Mutations at the interface of a nanobody and sulfopyruvate decarboxylase

A phenylalanine, set beside a tyrosine in a loop that also carries two glutamates, is the most distinctive residue of the site examined here on sulfopyruvate decarboxylase from Methanobacteriales. The binder was a 124-residue nanobody. All structures and binding effects described below were predicted by computation, and none was measured.

Target sequence: MDSSEAVYQGLKSAGINFIVSVPCVNLGKILEIIDEDEDIIHVPVTREEEGLGICAGAYFGGKKTAILMQNSGLGNCVNALGSLYQLYSLPIVMIMSHRGTEGEPIVGQVPMGKATPKVLDAMELEYFNPKNPTDAKGIISKSWDLSVDKGSPISILLDINYW

Starting nanobody: EVQLVESGGGVVQPGGSLRLSCAASGFTLGDHQMYWYRQAAGIERELIASINPVGITRYADSVKGRFTISRDNSENTMYLQMNSLRAEDTGLYYCVKYRGSSEGTVDSFGSYHWGQGTLVTVSS

Structure prediction before any mutation:
């Protein structure tokens, strides 16, 4: 199964119908697939924190929401994740292309690559790190309900070797 | 070291009530999202209630309206008030706190601190 198709099928199976994105290289294929799905509202944004605000509004409007982003954007999400999502116990599925892991060709990605799991753990934000398309589809398909049931964001980290 | 100790379980008739307690140590309970899970024999663990630092609560449909989660921050203790108990509420009840994500790919049970559980039996 294609790695990008697996993510899309997981999101579709989870019932996600509102997606915010900040584009990056590894998300290109997924975003093309999403743009062809008439049942999904896709809102590209320039900053991840803005996307979290938009997703919160969409959730209050009855949507099931995901944000697709690179892990480096987590740094500008911290306040919104704490002061909006955790404070009000809001759900969201966060799909992160996790750069800066083993095998990363761009050295500038390494500091946030190492920091990403530690920042999530410091905020007590649960994440999963599926290693292949079958596992990614499986956990993503359950992730919205898990996020709602726990009242907290759920992150899926997809490292260099996943794509 | 994080410790979670549940108590208050016992045998009760259908329609009865029990109050479970979770005494926490090694962290400030009121600063964290906390959970109650239960497990009946032969069934997967079920998340039944949660409470966040500002007091927002969530409940599984199976217990909504009958169970109330609460806490006393001065005692570092969480509670589960269980009313209108039914036979299907029988099981081992766990107090749960997030520990940190493991390298698990598809499940997260290892990402949590679990108490030892307190047994609730609902039978006539």
């Amino acid at each position: 199964m294609d790695s990008s198709e697996a993510v899309y099928q997981g999101l579709k199976s989870a019932g996600i119908n509102f997606i915010v994105s900040v584009p990056c290289v590894n998300l290109g294929k997924i975003l093309e697939i999403i743009d062809e799905d008439e049942d999904i509202i896709h809102v590209p944004v320039t900053r991840e924190e803005e996307g979290l605000g938009i997703c919160a509004g969409a959730y209050f409007g009855g949507k099931k929401t995901a944000i697709l982003m690179q892990n480096s954007g987590l740094g500008n999400c911290v306040n919104a994740l704490g002061s909006l999502y955790q404070l009000y116990s809001l759900p969201i599925v966060m799909i992160m292309s996790h750069r800066g892991t083993e095998g990363e060709p761009i050295v500038g990605q390494v500091p946030m690559g190492k920091a990403t799991p530690k920042v999530l753990d410091a905020m007590e934000l649960e994440y999963f790190n599926p290693k292949n398309p079958t596992d990614a589809k499986g956990i993503i398909s359950k992730s919205w309900d898990l996020s709602v049931d726990k009242g907290s964001p759920i992150s899926i980290l997809l490292d260099i070797n996943y794509w | 070291e994080v410790q979670l100790v549940e108590s208050g379980g016992g045998v009760v008739q259908p329609g009865g009530s029990l109050r479970l307690s979770c005494a926490a140590s090694g962290f400030t309970l009121g600063d964290h999202q906390m959970y109650w899970y239960r497990q009946a024999a032969g069934i997967e663990r079920e998340l039944i209630a949660s409470i966040n630092p500002v007091g927002i609560t969530r409940y599984a449909d199976s217990v909504k309206g009958r169970f109330t989660i609460s806490r006393d921050n001065s005692e570092n203790t969480m509670y589960l008030q269980m009313n209108s108990l039914r036979a299907e509420d029988t099981g081992l009840y766990y107090c749960v706190k997030y520990r940190g994500s493991s390298e698990g790919t598809v499940d997260s049970f290892g990402s949590y601190h679990w108490g030892q559980g307190t047994l609730v039996t609902v039978s006539s």

Numbering is sequential along each chain and follows no antibody scheme. Target residues are labelled as such, and all others belong to the binder. Each mutant was made from, and compared with, the best design so far, termed the parent.

1. S101->G/S111->Q, in CDR3, raised predicted affinity. G101 kept the backbone hydrogen bond to target D121 but gave up the serine's contacts with target Y127. Q111, at a position previously without a stable partner, took these over, packing against that tyrosine and bonding to its backbone. Y37 also gained a hydrogen bond to target K150, and G104 a backbone bond to target N129. Glycine's flexibility and glutamine's reach may have seated the loop better. This mutant became the parent.

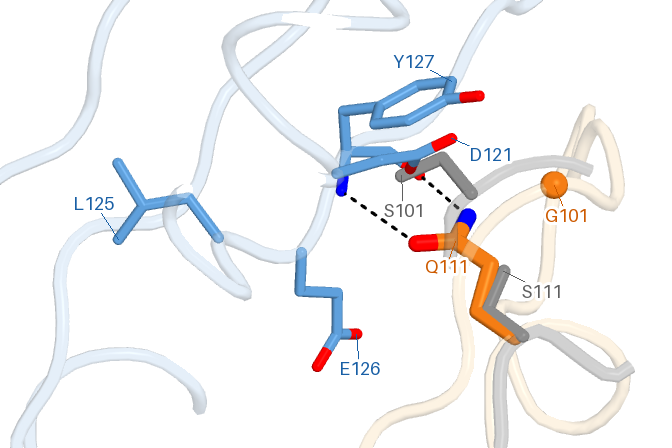
S101->G/S111->Q near target D121 and Y127, with the old binder overlaid on the new pose, old side chains gray, new ones orange and target residues blue. Here and below, any dashes link polar atoms that lie close in one sampled model; the text goes by what most predictions agree on, which may be fewer bonds.

2. The H32->K/G100->N/T105->K mutant was expected to be far less able to bind. In CDR1, K32 exchanged a hydrogen bond to target E124 for a salt bridge, while N100, like the glycine, only grazed target D121. Position 105 lost its packing against target K131, plausibly because the two lysines repelled each other.

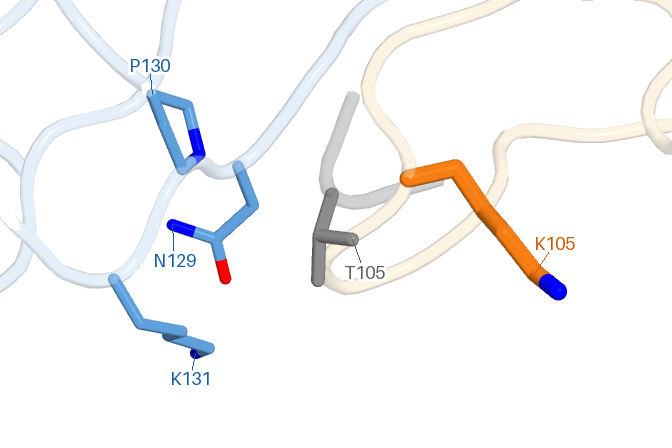
T105->K with target N129, P130 and K131.

3. According to the structural model, N52->L/G101->K/G104->R greatly decreased binding. In CDR2, leucine could not replace the asparagine's hydrogen bonds to the backbone of target Q86 and L87. K101 bonded to target Y127 instead of target D121. R104 lost the backbone bond to target N129 and brought a positive charge close to target K131, which was probably unfavorable.

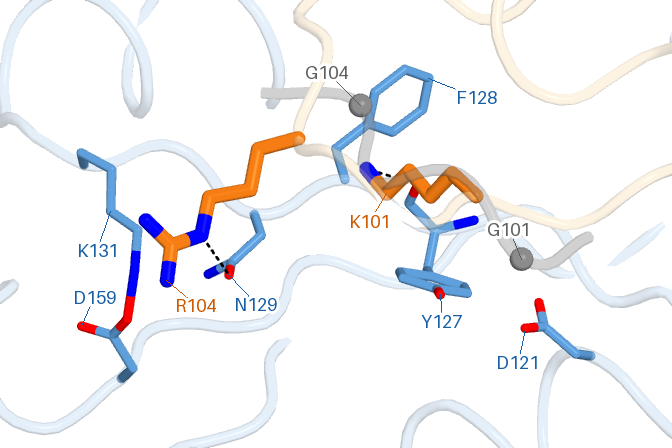
G101->K/G104->R with target D121, Y127, N129 and K131.

4. Compared with the parent, Y35->Q/G101->H/Q111->I was predicted to reduce affinity. Q35 scarcely reached target K150, against which the tyrosine had rested. H101 kept its backbone bond and added packing with target Y127, but nonpolar I111 lost the hydrogen bond to that residue and lay against target E126. CDR3 also lost contacts with target N129 and K131.

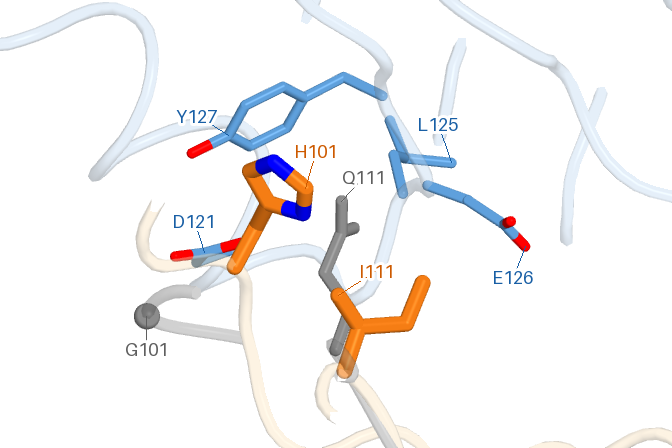
G101->H/Q111->I with target D121, E126 and Y127.

5. G100->R/T105->Y/Q111->V sharply lowered computed affinity. Despite its complementary charge, R100 made no more than glancing contact with target D121. Y105 lost the packing with target K131, and V111 the contacts with target Y127. S102 gained backbone bonds to target Y127 and N129, but these apparently did not compensate, and S108 came away from target E126.

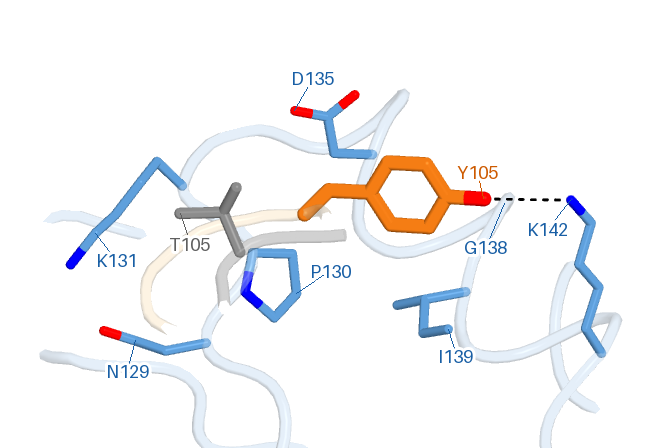
T105->Y with target N129, K131 and D135.

6. The H32->K/Y98->R/V106->M mutant was predicted to bind much more weakly. K32 again formed a salt bridge with target E124, and M106 moved from target D135 to target P130 and I139. Y98 had lain along target E124 to E126 and hydrogen-bonded to target D121 and L125, whereas arginine kept only the packing with target E124. Added positive charge seemed a poor substitute for the ring, even on this acidic stretch.

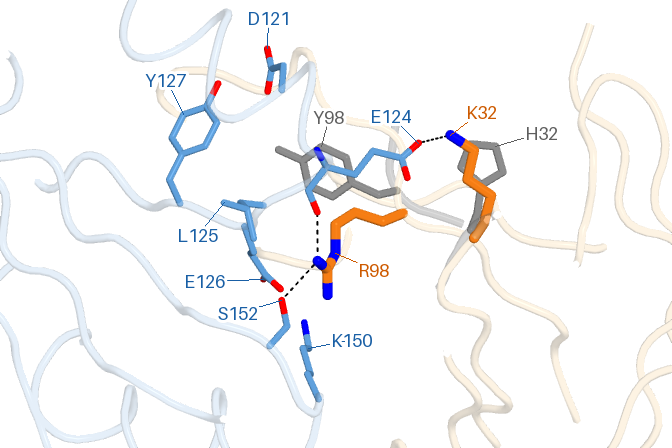
H32->K/Y98->R with target D121, E124, L125 and E126.

7. In the model, V106->L left binding essentially unaffected. Leucine, like valine, lay against target D135, whose carboxylate presumably offered little to a larger hydrocarbon side chain. The parent was retained.

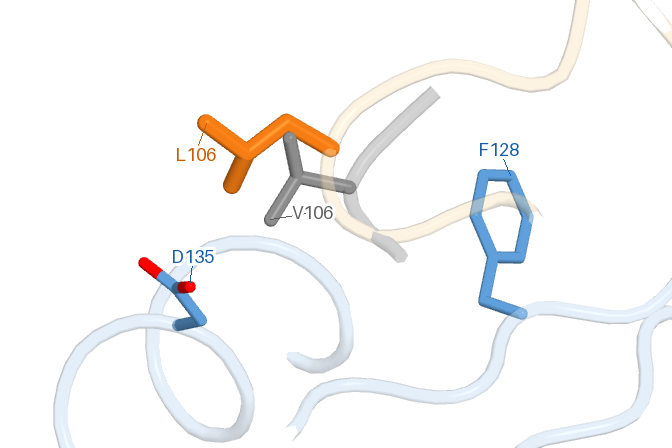
V106->L with target F128 and D135.

8. Relative to the parent, E103->S/G104->S/S108->T was predicted to enhance affinity. S103 gave up a salt bridge with target K131, took over the backbone bond to target N129 from position 104, and packed against target F128. T108 stayed on that ring but lost the hydrogen bond to target E126. S102 now rested on target Y127 and V106 on target I139, while Y37 and Y98 each lost hydrogen bonding. Better packing appeared to outweigh the polar losses, though no single mutation could be credited. All three were carried forward.

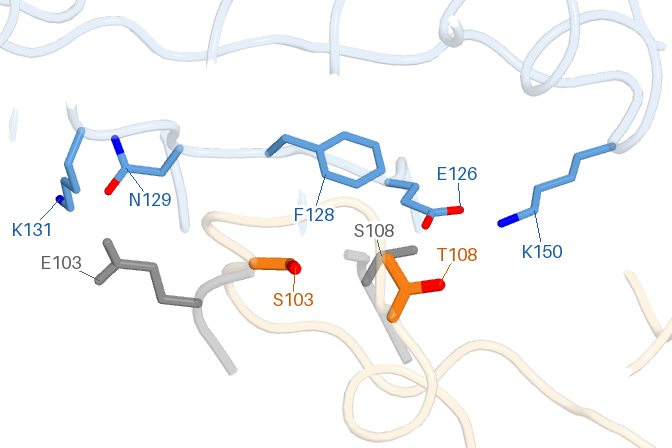
E103->S/S108->T with target E126, F128, N129 and K131.

9. G100->D/G101->S caused a large fall in predicted affinity. D100 pressed against target D121, placing two acids together, and the backbone bond from position 101 switched from target D121 to target Y127. Y37 and Y98 regained hydrogen bonds, but S102 lost its packing and S103 its hold on target F128 and N129, suggesting a displaced loop.

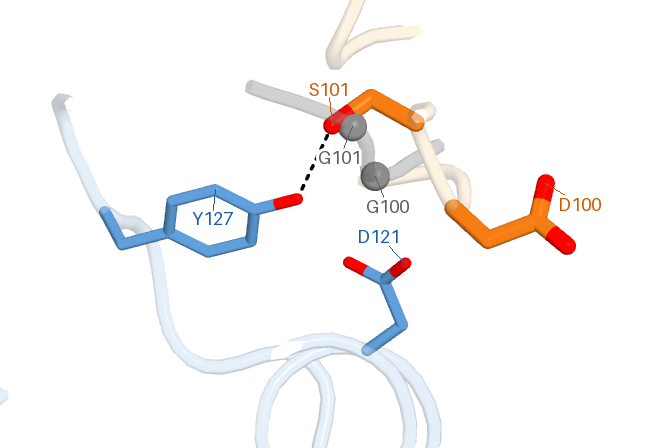
G100->D/G101->S with target D121 and Y127.

10. Q33->Y/Y35->E/G101->A was expected to leave the nanobody far less able to bind. In the parent, Q33 and Y35 both engaged target K150, and G101 bonded to target D121. The mutant could not be placed reliably on the target, so no new contacts were available to explain the result.

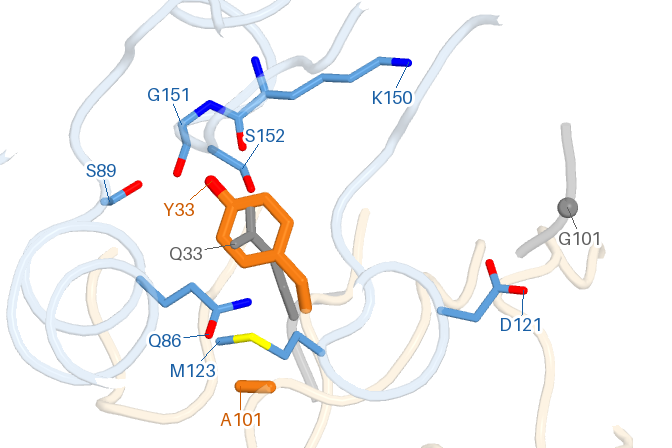
Q33->Y/G101->A, with the mutant overlaid on the parent's pose, near target Q86, D121 and K150.

11. According to the model, H32->N/N52->L/Y112->R strongly decreased binding. It replaced a hydrogen-bonding residue in each CDR: H32 had bonded to target E124, N52 to target Q86 and L87, and Y112 to target E126 and K150. The mutant's position was too uncertain to show which change mattered.

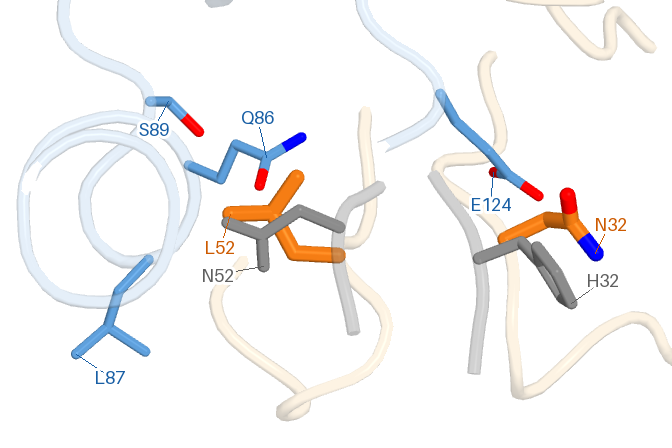
H32->N/N52->L with target Q86, L87 and E124.

12. Q33->Y/V54->W was predicted to reduce affinity far below that of the parent. Y33 bonded to the backbone of target Q86 instead of target K150, and W54 extended the valine's packing from target L87 to include target Q86. Losing the original bond, or crowding two large rings together, may have been responsible.

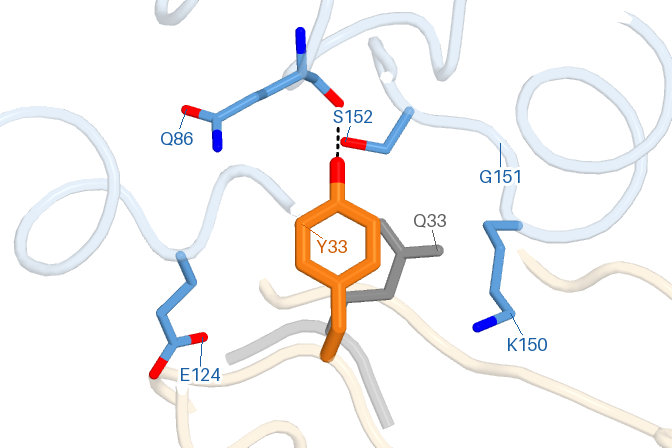
Q33->Y with target Q86, K150 and S152.

13. V106->L, made in the current parent, raised predicted affinity. Valine had touched only target I139, whereas leucine also reached target F128 and K142. The same mutation had been neutral in mutant 7, where it faced an aspartate, so the extra carbon apparently helped only once the loop directed it toward nonpolar surface. This mutant became the parent.

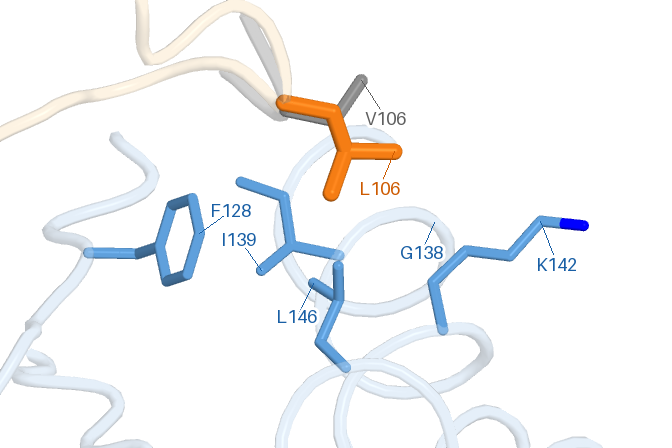
V106->L with target F128, I139 and K142.

14. The V54->T/I56->F/S102->E mutant was expected to bind less well. In CDR2, T54 added a hydrogen bond to the backbone of target L87, and F56 spread from target Y88 onto target S89. However, N52 lost its own bond to target L87, and E102 lost the serine's backbone bond and packing with target Y127. A negative charge may have been ill suited to this acidic region.

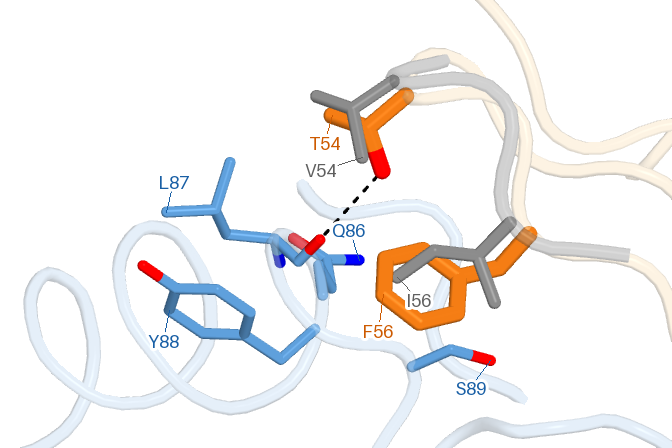
V54->T/I56->F with target L87, Y88 and S89.

15. In the model, Y35->V/R58->T greatly decreased binding. V35 no longer reached target K150. R58 had bonded to both the side chain and backbone of target S89 and lain against target G151, whereas threonine bonded only to the backbone of target D149. Both replacements were probably too short to span the original gaps.

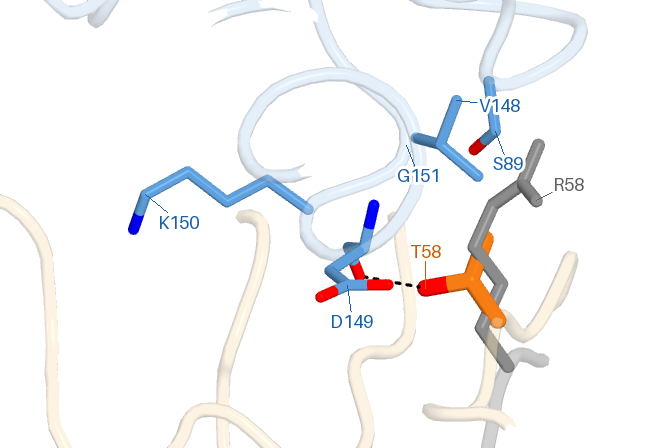
R58->T with target S89, D149 and G151.

The best design overall was mutant 13, which carried S101->G/E103->S/G104->S/V106->L/S108->T/S111->Q, all in CDR3. It was predicted to bind far better than the starting nanobody, and its interface was modelled with confidence.

Final nanobody: EVQLVESGGGVVQPGGSLRLSCAASGFTLGDHQMYWYRQAAGIERELIASINPVGITRYADSVKGRFTISRDNSENTMYLQMNSLRAEDTGLYYCVKYRGGSSSTLDTFGQYHWGQGTLVTVSS

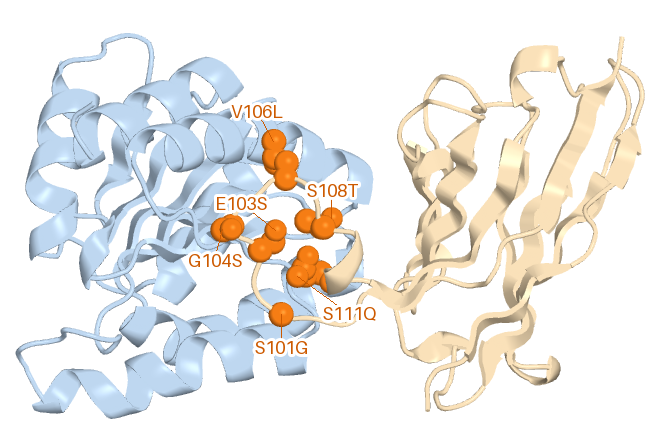
The final complex, with the target pale blue, the binder pale orange and side chains that differ from the start as orange spheres.

Taken together, the predictions favored a CDR3 that follows the target loop from E124 to N129. Small residues suited positions 100 to 104, with G101, S102 and S103 supplying backbone hydrogen bonds. S103, T108 and L106 gathered around target F128, and leucine surpassed valine when position 106 faced target I139. The target's acidic E124 and E126 were met by H32, K97 and the tyrosines Y98 and Y112. Elsewhere, the favored designs kept Q33, aromatic Y35 and L47 at target K150, the N52 amide on the backbone of target Q86 and L87, aliphatic V54 and I56 against target L87 and Y88, and the long R58 at target S89.

The predictions disfavored mutants with bulky or charged replacements at positions 100 to 105, like charges near target D121 or K131, large rings at 33 and 54, or the loss of Y35, N52, R58 or Y98. These changes were all made in combination, so their individual costs remain inferences.